# Reshaping a nanobody against a YugN-like protein

The target is a YugN-like family protein from an unclassified Bacillus.

Target sequence: MKFESYGFNQLTAELNRLDDVMNSHGLVRAEQWDYERVNYDRKFELQEGVFYLRVQGYSVEGDVGSHKAVIKLLVPLLGKHYYPHGLEYGEGEHFPASLIKQCEKTLAAVKAELDEFNGL

Starting nanobody, numbered sequentially like the target: EVQLQASGGGFVQPGGSLRLSCAASGYTDDIVAMGWFRQAPGKEREFVSAISLLRRDRTYYADSVKGRFTISRDNSKNTVYLQMNSLRAEDTATYYCAPTYDIFNIRNPRSVEYWGQGTQVTVSS

Predicted starting complex, target first:
């Protein structure tokens, strides 16, 4: 599922600050050699399966190897993990209501911190 | 929200060509990729081609279509095209276009949230 109402798709941040804010909310950046794209995941291990809250972005200024790269964020995703092919986001997926609420709270907190950092 | 509508399918002989169109409505600058997928009878949906719209257009092709198919978009960025040349019987399928929101999984049909109507391509002698 997508979290379109949280203003992420219009949000930019410097990579250094983005990493700090994301990590403080359990969103871990993948160890990647990609100079353009970033991926932050928070893992949820539930009885119903393994789920990830996923926040992605891409560099609009500088390269991802630079602490001062400016990242534009994309719409946050919630997916169920299926071995071996990865996350599925499809309409047929059922996400627990408590998981959705926890993701919404996490996203609202991240958005508020990034807005404060950007002087908003 | 974005809605994508695939069109331009038809009946063609082997070695022929078709051009598919994917028209977007409600399209926003926040869409970062659009993909073509296909499903033959009794088979799973498979990736065909995609175009990523990040800093610059980046194109992706399944190995089975590389060199024969070309993905492009118009200057308005509201329509994506799939030019299909040197068509073969194994290209017979229903073709779907879909927005992809996971920029690391553009090729994965399982990352598509929902499927619209497809357009039928039939390659037969």
């Amino acid at each position: 599922m997508k979290f379109e109402s949280y203003g992420f798709n219009q949000l930019t941040a410097e990579l250094n600050r983005l990493d700090d804010v994301m990590n403080s909310h359990g969103l871990v950046r993948a160890e990647q050699w990609d100079y353009e794209r970033v991926n932050y995941d928070r893992k949820f291990e539930l009885q119903e399966g393994v789920f990830y809250l996923r926040v992605q972005g891409y560099s609009v200024e500088g390269d991802v190897g630079s602490h001062k790269a400016v990242i534009k964020l994309l719409v946050p995703l919630l997916g169920k993990h299926y071995y071996p092919h990865g996350l599925e986001y499809g309409e047929g997926e059922h996400f627990p209501a408590s998981l959705i609420k926890q993701c919404e709270k996490t996203l609202a907190a991240v958005k508020a911190e990034l807005d404060e950092f950007n002087g908003l | 929200e974005v809605q994508l509508q695939a069109s331009g399918g038809g009946f063609v002989q082997p070695g022929g060509s078709l051009r598919l169109s994917c028209a977007a409505s409600g399209y926003t600058d926040d869409i970062v990729a659009m993909g073509w997928f296909r499903q033959a009878p009794g088979k799973e949906r498979e990736f065909v081609s995609a175009i990523s719209l990040l800093r610059r257009d980046r194109t992706y092709y399944a190995d089975s279509v590389k060199g024969r198919f070309t993905i492009s978009r118009d200057n308005s960025k509201n329509t994506v095209y799939l030019q299909m040349n040197s068509l073969r019987a194994e290209d017979t399928a229903t073709y779907y276009c879909a927005p992809t929101y996971d920029i690391f999984n553009i090729r994965n049909p399982r990352s598509v949230e929902y499927w619209g109507q497809g357009t039928q391509v039939t390659v037969s002698s």

Every structure and binding outcome here comes from computation, with nothing measured in a laboratory.

## 1. p.Asp30Tyr + p.Arg55Asp + p.Asp102Phe

In the binder, Asp30 (CDR1) hydrogen-bonds to target Asn9, while Arg55 (CDR2) binds target Asp63 and the backbone of Ser59 and Gly62. Asp102 (CDR3) forms a salt bridge with target Arg54 and hydrogen bonds with Gln56 and Tyr89.

The mutant ranks far worse than the starting design, which remains the incumbent. No reliable binding pose emerges. Phenylalanine cannot supply Asp102's polar bonds, and Asp55 could repel target Asp63, but the blame cannot be divided among the replacements.

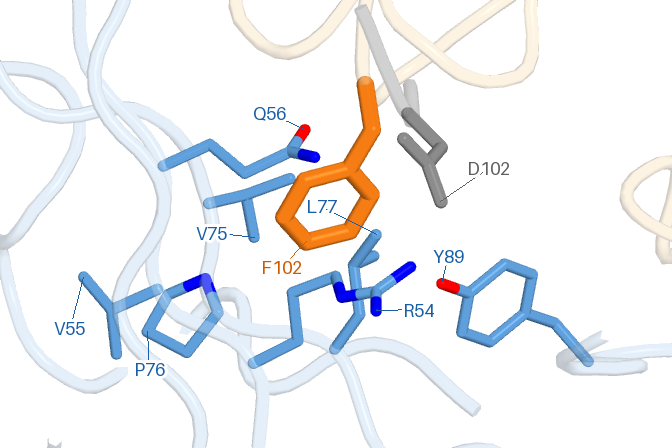
p.Asp102Phe, overlaid on the earlier pose near target Arg54, Gln56 and Tyr89, with the old side chain gray, the new orange and target residues blue. Each close-up shows one of several predicted models, with close polar atoms joined by dashes; only those that persist from model to model count as bonds in the text.

## 2. p.Pro109Ala

Binder Pro109, in CDR3, has no lasting contact with the target. Its replacement is predicted to be harmless but brings no gain, and is not kept. Alanine also stays clear, and the loop apparently manages without proline's rigidity. Binder Arg55 loses its salt bridge to target Asp63 at no evident cost.

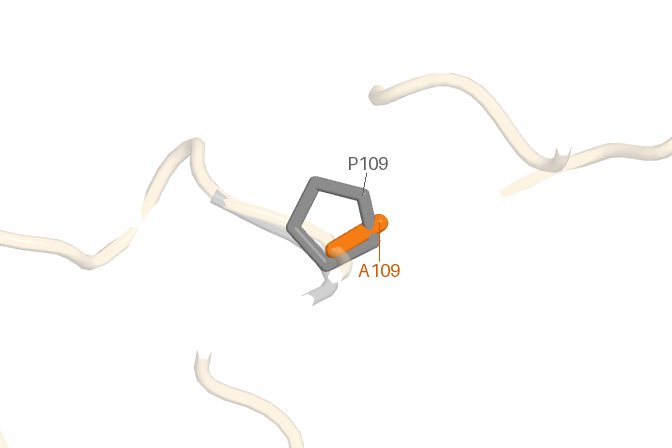
p.Pro109Ala, with no target residue close enough to draw.

## 3. p.Leu54Arg

Binder Leu54, in CDR2, rests against target Arg37 and Tyr58. The mutant ranks level with the incumbent, which stays. Arginine touches the same residues, probably through its long hydrocarbon stem, but brings a positive charge near Arg37. Any repulsion may be offset by shifting contacts elsewhere.

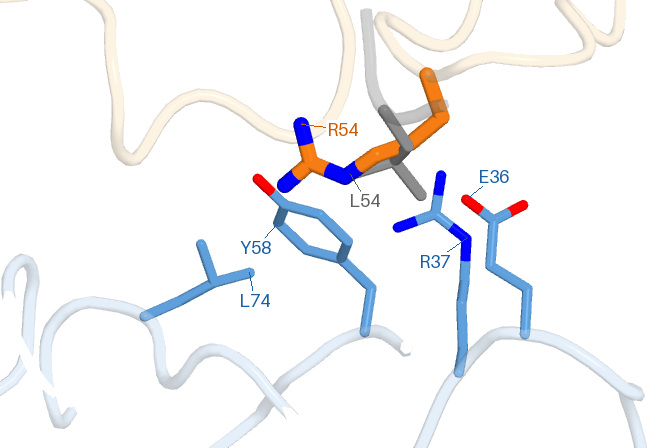
p.Leu54Arg beside target Arg37 and Tyr58.

## 4. p.Phe104Asp

The ring of binder Phe104, in CDR3, lies across target strand residues Arg37, Val38 and Asn39. Predicted binding is much weaker with aspartate, and the mutant is dropped. The model cannot place it with confidence. A small charged group probably cannot substitute for a broad nonpolar face, even with an arginine nearby.

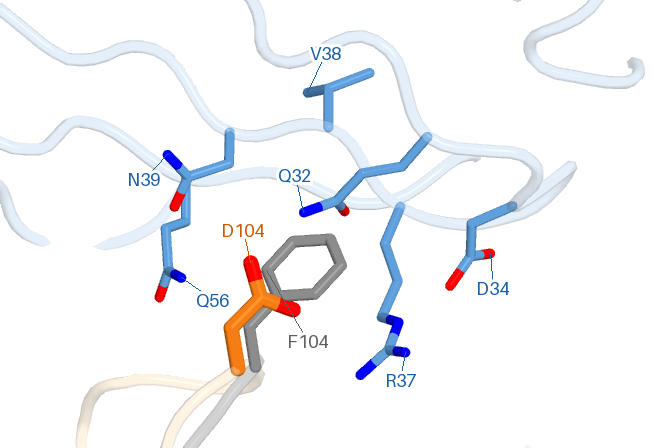
p.Phe104Asp with target Arg37, Val38 and Asn39.

## 5. p.Ile103Glu

Binder Ile103, in CDR3, nestles among target Arg37, Gln56 and Leu74, and its backbone hydrogen-bonds to the first two. The predicted effect is strongly negative, so isoleucine stays. Glutamate gains a salt bridge to Arg37 but loses both the packing and the backbone bonds. The charge pair seems a poor exchange for that close fit.

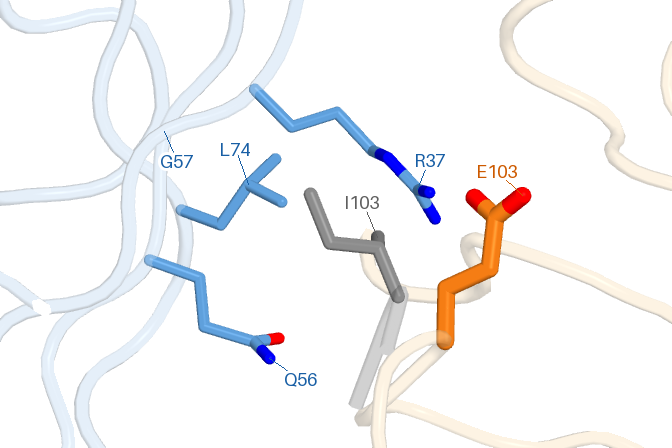
p.Ile103Glu among target Arg37, Gln56 and Leu74.

## 6. p.Thr100Gln

Binder Thr100, in CDR3, does not consistently reach the target. Predicted binding is essentially unchanged, and the incumbent stands. Glutamine finds no partner either, which probably explains the tolerance. Binder Arg55 again lets go of target Asp63, suggesting that this bridge is dispensable.

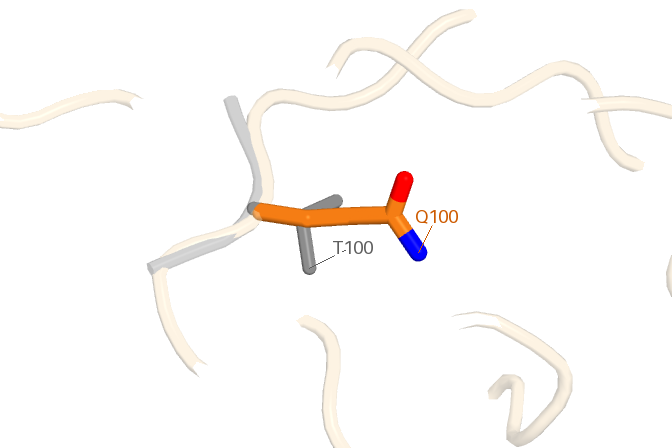
p.Thr100Gln, with no target residue within drawing range.

## 7. p.Val32Asn + p.Arg55His + p.Ser111Gly

Binder Val32 (CDR1) touches target Leu74, Arg55 reaches the target's Ser59, Gly62 and Asp63, and Ser111 (CDR3) leans on target Tyr89.

This mutant ranks better and becomes the incumbent, carrying all three replacements forward. Asn32 still meets Leu74, Gly111 only grazes Tyr89, and His55 trades arginine's polar bonds for contact with target Tyr58. Binder Tyr101 also picks up target Leu77. A compact ring against Tyr58 may suit this spot better than a flexible charged chain, though no replacement can be credited individually.

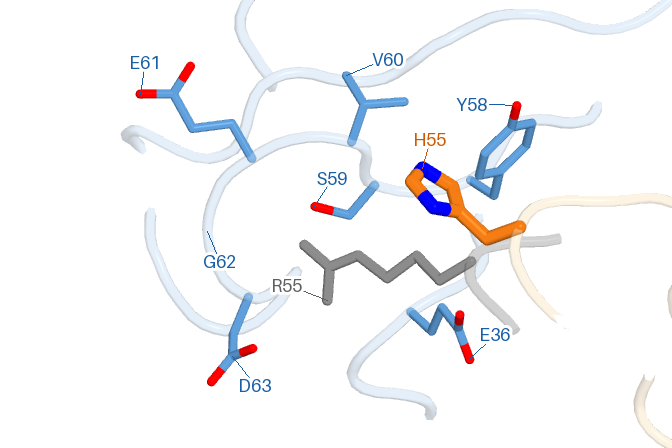
p.Arg55His near target Tyr58, Ser59, Gly62 and Asp63.

## 8. p.Tyr101Phe + p.Ile103Val + p.Arg110Tyr

In CDR3, Tyr101 hydrogen-bonds to target Lys2 and touches Leu77, and Ile103 sits among target Arg37, Gln56 and Leu74. Arg110 lies along target His85 and forms a salt bridge with Glu88.

The combination is inferior by the score and is discarded. Each new residue keeps the same neighbors, but Phe101 lacks the hydrogen bond, Tyr110 lacks the salt bridge, and Val103 offers less bulk. Any of these losses could contribute.

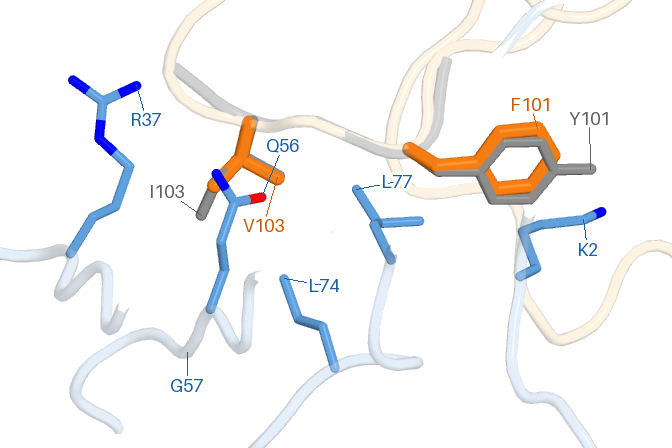
p.Ile103Val and p.Tyr101Phe with target Lys2, Arg37, Gln56, Leu74 and Leu77.

## 9. p.Asn32His

Binder Asn32 sits against target Leu74. Histidine here is predicted to be harmful, so asparagine is retained. The ring still touches Leu74, and binder Asp30 regains a hydrogen bond to target Asn9. These contacts offer no clear explanation for the decline.

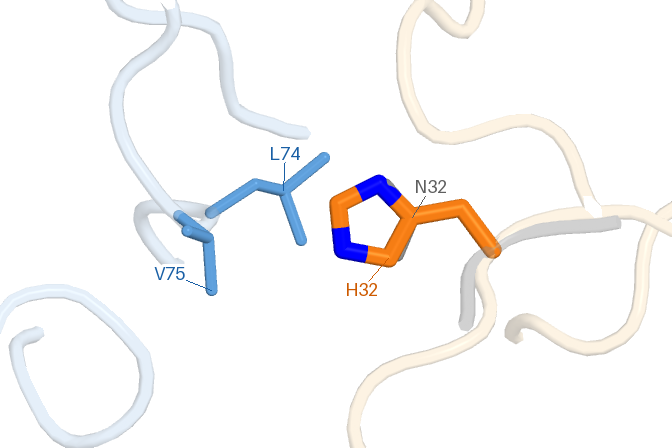
p.Asn32His beside target Leu74 and Val75.

## 10. p.Phe104Gln

In the incumbent, Phe104 covers target Gln32, Arg37, Val38 and Asn39. With glutamine, predicted binding is weaker, and phenylalanine stays. Only the contact with Asn39 survives at this position. Together with the aspartate result, this suggests that the patch needs a large nonpolar side chain.

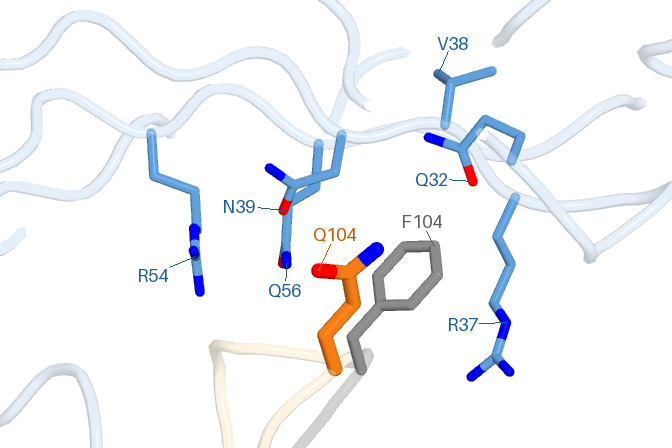
p.Phe104Gln with target Gln32, Arg37, Val38 and Asn39.

## 11. p.Ile103Asn

Binder Ile103 still joins side-chain packing with backbone bonds to target Arg37 and Gln56. The mutant ranks far worse and is set aside. No trustworthy bound arrangement is found. Asparagine is neutral and near isoleucine in size, so polarity, rather than charge alone, is the likely problem here.

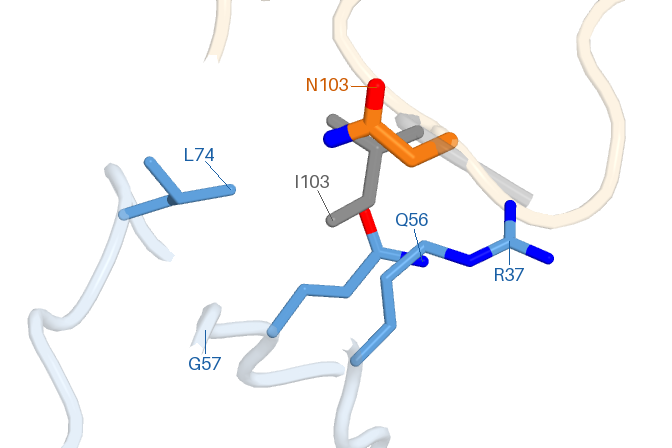
p.Ile103Asn near target Arg37, Gln56 and Leu74.

## 12. p.Tyr27Phe + p.Gly111Ala + p.Tyr114Pro

Binder Tyr27 (CDR1) brushes target Glu4, Gly111 skims target Tyr89, and Tyr114 (CDR3) rests on target Glu91.

The predicted effect is neutral, leaving the incumbent in place. Phe27 and Pro114 have no persistent partners, and Ala111 only lightly meets target Leu87 and Tyr89. Binder Glu113 also loses its backbone bond to Glu91. These contacts appear to matter little, unless opposing effects cancel.

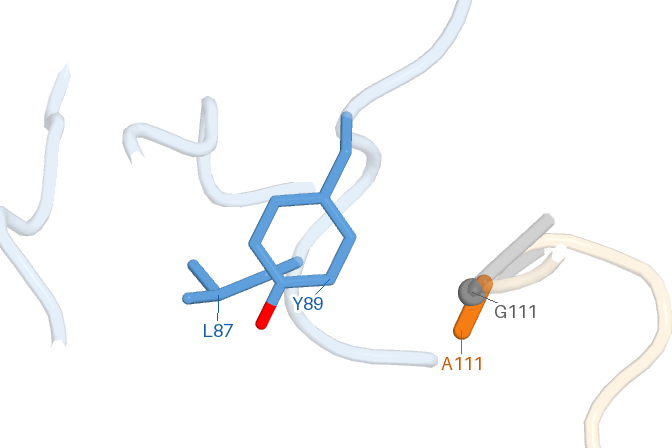
p.Gly111Ala beside target Leu87 and Tyr89.

## 13. p.Glu113Ile

Binder Glu113, in CDR3, forms a salt bridge with target Lys2 and a backbone-to-backbone hydrogen bond with Glu91.

The replacement is predicted to be helpful, and this mutant is the new incumbent. Isoleucine gives up both bonds to lie against Lys2 and Tyr89, while binder Tyr101 gains contact with target Val75. Lysine's hydrocarbon stem and tyrosine's ring can form a greasy surface, and covering it is probably worth more than the lost bonds.

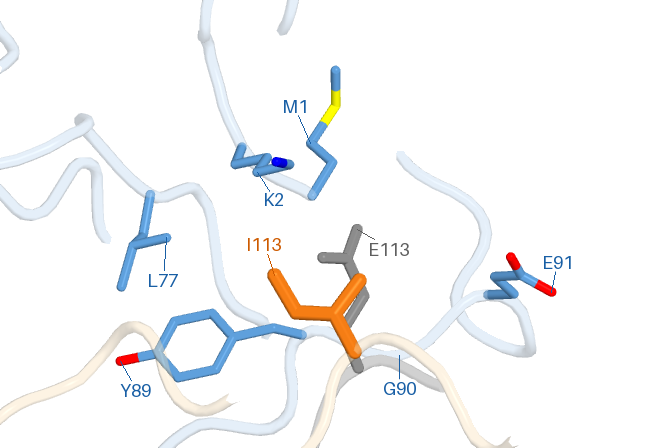
p.Glu113Ile among target Lys2, Tyr89 and Glu91.

## 14. p.Asp30Glu

Binder Asp30 now forms a salt bridge with target Lys2 and touches Val75, close to the like-charged Glu4. The mutant is inferior by the score, so aspartate stays. Glutamate contacts Glu4, Asn9 and Val75 but misses the bridge, and binder Tyr101 loses its hydrogen bond to Lys2. The extra methylene seems to misplace the charge.

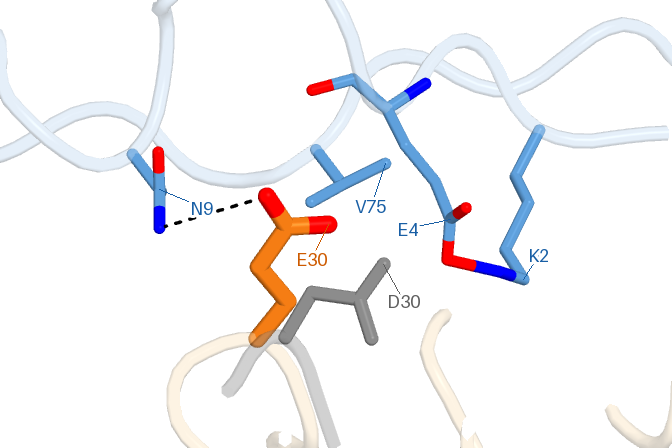
p.Asp30Glu with target Lys2, Glu4, Asn9 and Val75.

## 15. p.Ile113Ala

Binder Ile113 covers parts of target Lys2 and Tyr89. Shortening it has a negative predicted effect, and the incumbent holds. Alanine recovers the backbone bond to target Glu91 but loses the side-chain packing. This supports the idea that isoleucine helps through its nonpolar bulk, beyond simply removing a charge.

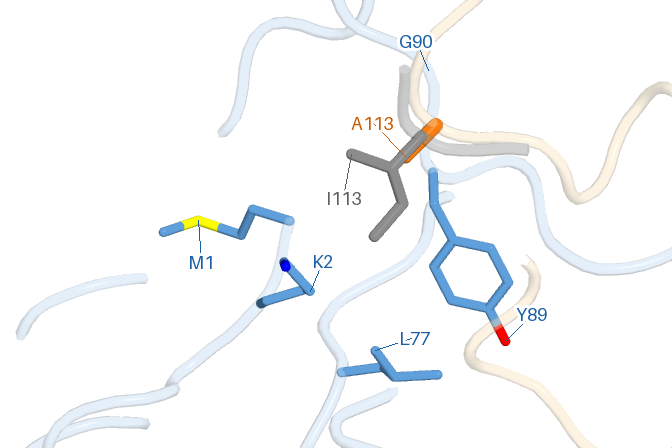
p.Ile113Ala near target Lys2 and Tyr89.

## 16. p.Asp30Thr

Binder Asp30 sits between target Lys2, which attracts it, and Glu4, which repels it. The mutant ranks worse and is not adopted. Threonine hydrogen-bonds to Glu4, yet the salt bridge disappears, as does Tyr101's hydrogen bond to Lys2. As with glutamate, a looser hold on Lys2 is the likely cost.

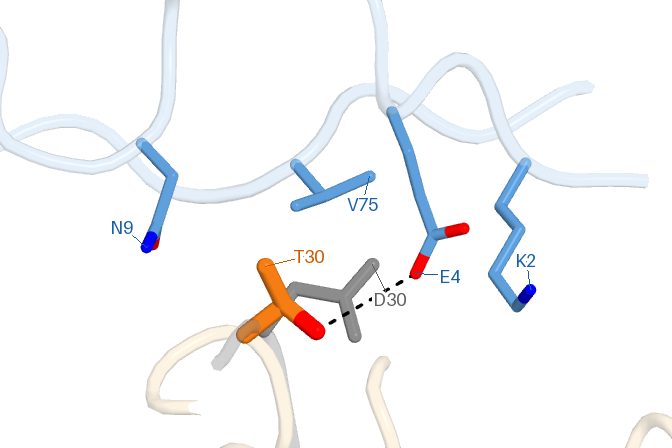
p.Asp30Thr with target Lys2, Glu4, Asn9 and Val75.

## 17. p.Ile103Leu + p.Arg110Lys + p.Ile113Asn

In the binder, Ile103 engages target Arg37, Gln56 and Leu74, Arg110 meets target His85 and Glu88, and Ile113 touches target Lys2 and Tyr89.

Predicted binding is far weaker, and none of the replacements is kept. Leu103 retains only Leu74 and the backbone bond to Gln56. Lys110 touches Glu88 without a salt bridge, and Asn113 swaps its packing for the Glu91 backbone bond. Even conservative replacements can evidently shed contacts, although their separate costs are unknown.

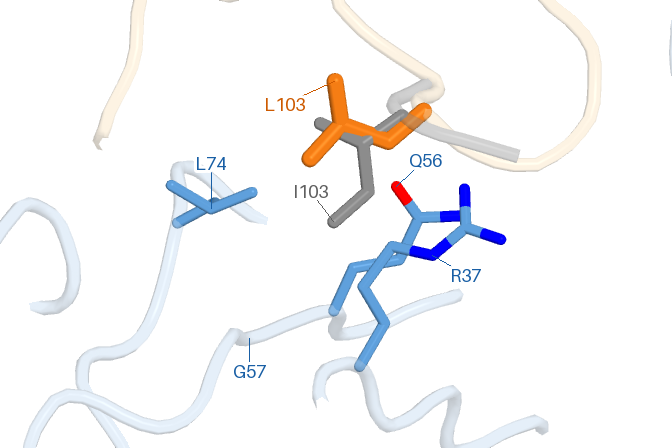
p.Ile103Leu among target Arg37, Gln56 and Leu74.

## 18. p.Leu53Trp

Binder Leu53, in CDR2, makes no sustained contact with the target. The mutant is superior by the score and takes over as the incumbent. Tryptophan does not settle on the target either, but binder His55 gains target Val60, while Asn32 leaves target Leu74 and Tyr101 loses its hydrogen bond to Lys2. The ring may reposition the loop, though the contacts do not establish a cause.

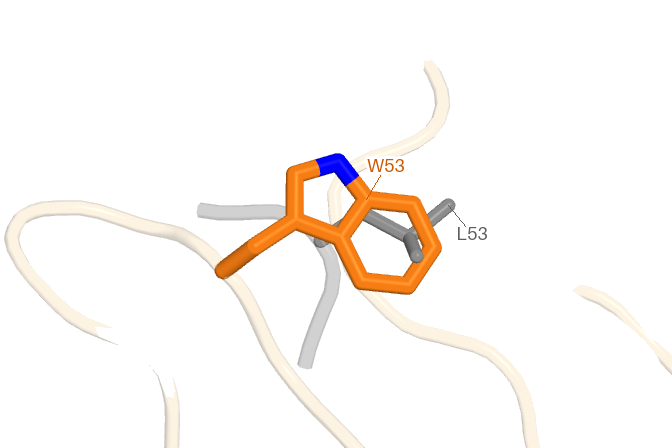
p.Leu53Trp, with no target residue near enough to show.

## The final design and what the target wants

The best design overall carries p.Val32Asn + p.Leu53Trp + p.Arg55His + p.Ser111Gly + p.Glu113Ile. It ranks far better than the start, and its interface is predicted with confidence.

Final sequence: EVQLQASGGGFVQPGGSLRLSCAASGYTDDINAMGWFRQAPGKEREFVSAISWLHRDRTYYADSVKGRFTISRDNSKNTVYLQMNSLRAEDTATYYCAPTYDIFNIRNPRGVIYWGQGTQVTVSS

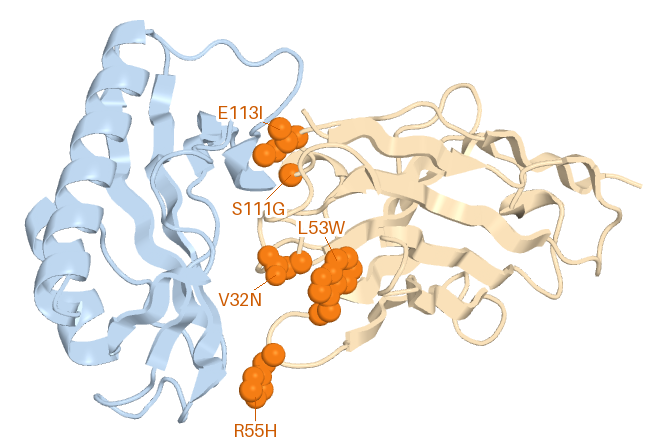
The final complex, with the target pale blue, the binder pale orange and the side chains that differ from the start as orange spheres.

The predictions favor a CDR3 anchored on the target's strands. Binder position 103 prefers a branched nonpolar isoleucine among target Arg37, Gln56 and Leu74, and position 104 a broad ring like phenylalanine over target Arg37, Val38 and Asn39. Binder Asp102 bonds to target Arg54, Gln56 and Tyr89, and Arg110 lies against target His85 and Glu88. Both look worth keeping, although neither was replaced alone.

Around target Lys2, the predictions favor a short acid at binder position 30 and nonpolar bulk at 113, with Tyr101 alongside. In CDR2 they favor Trp53, probably acting indirectly, while His55 against target Tyr58 and Val60 has support only as part of a combination.

They disfavor polar or acidic side chains at binder positions 103 and 104, lengthening or neutralizing Asp30, histidine at 32, and shrinking Ile113. Above all, they argue against giving up close nonpolar packing for a salt bridge.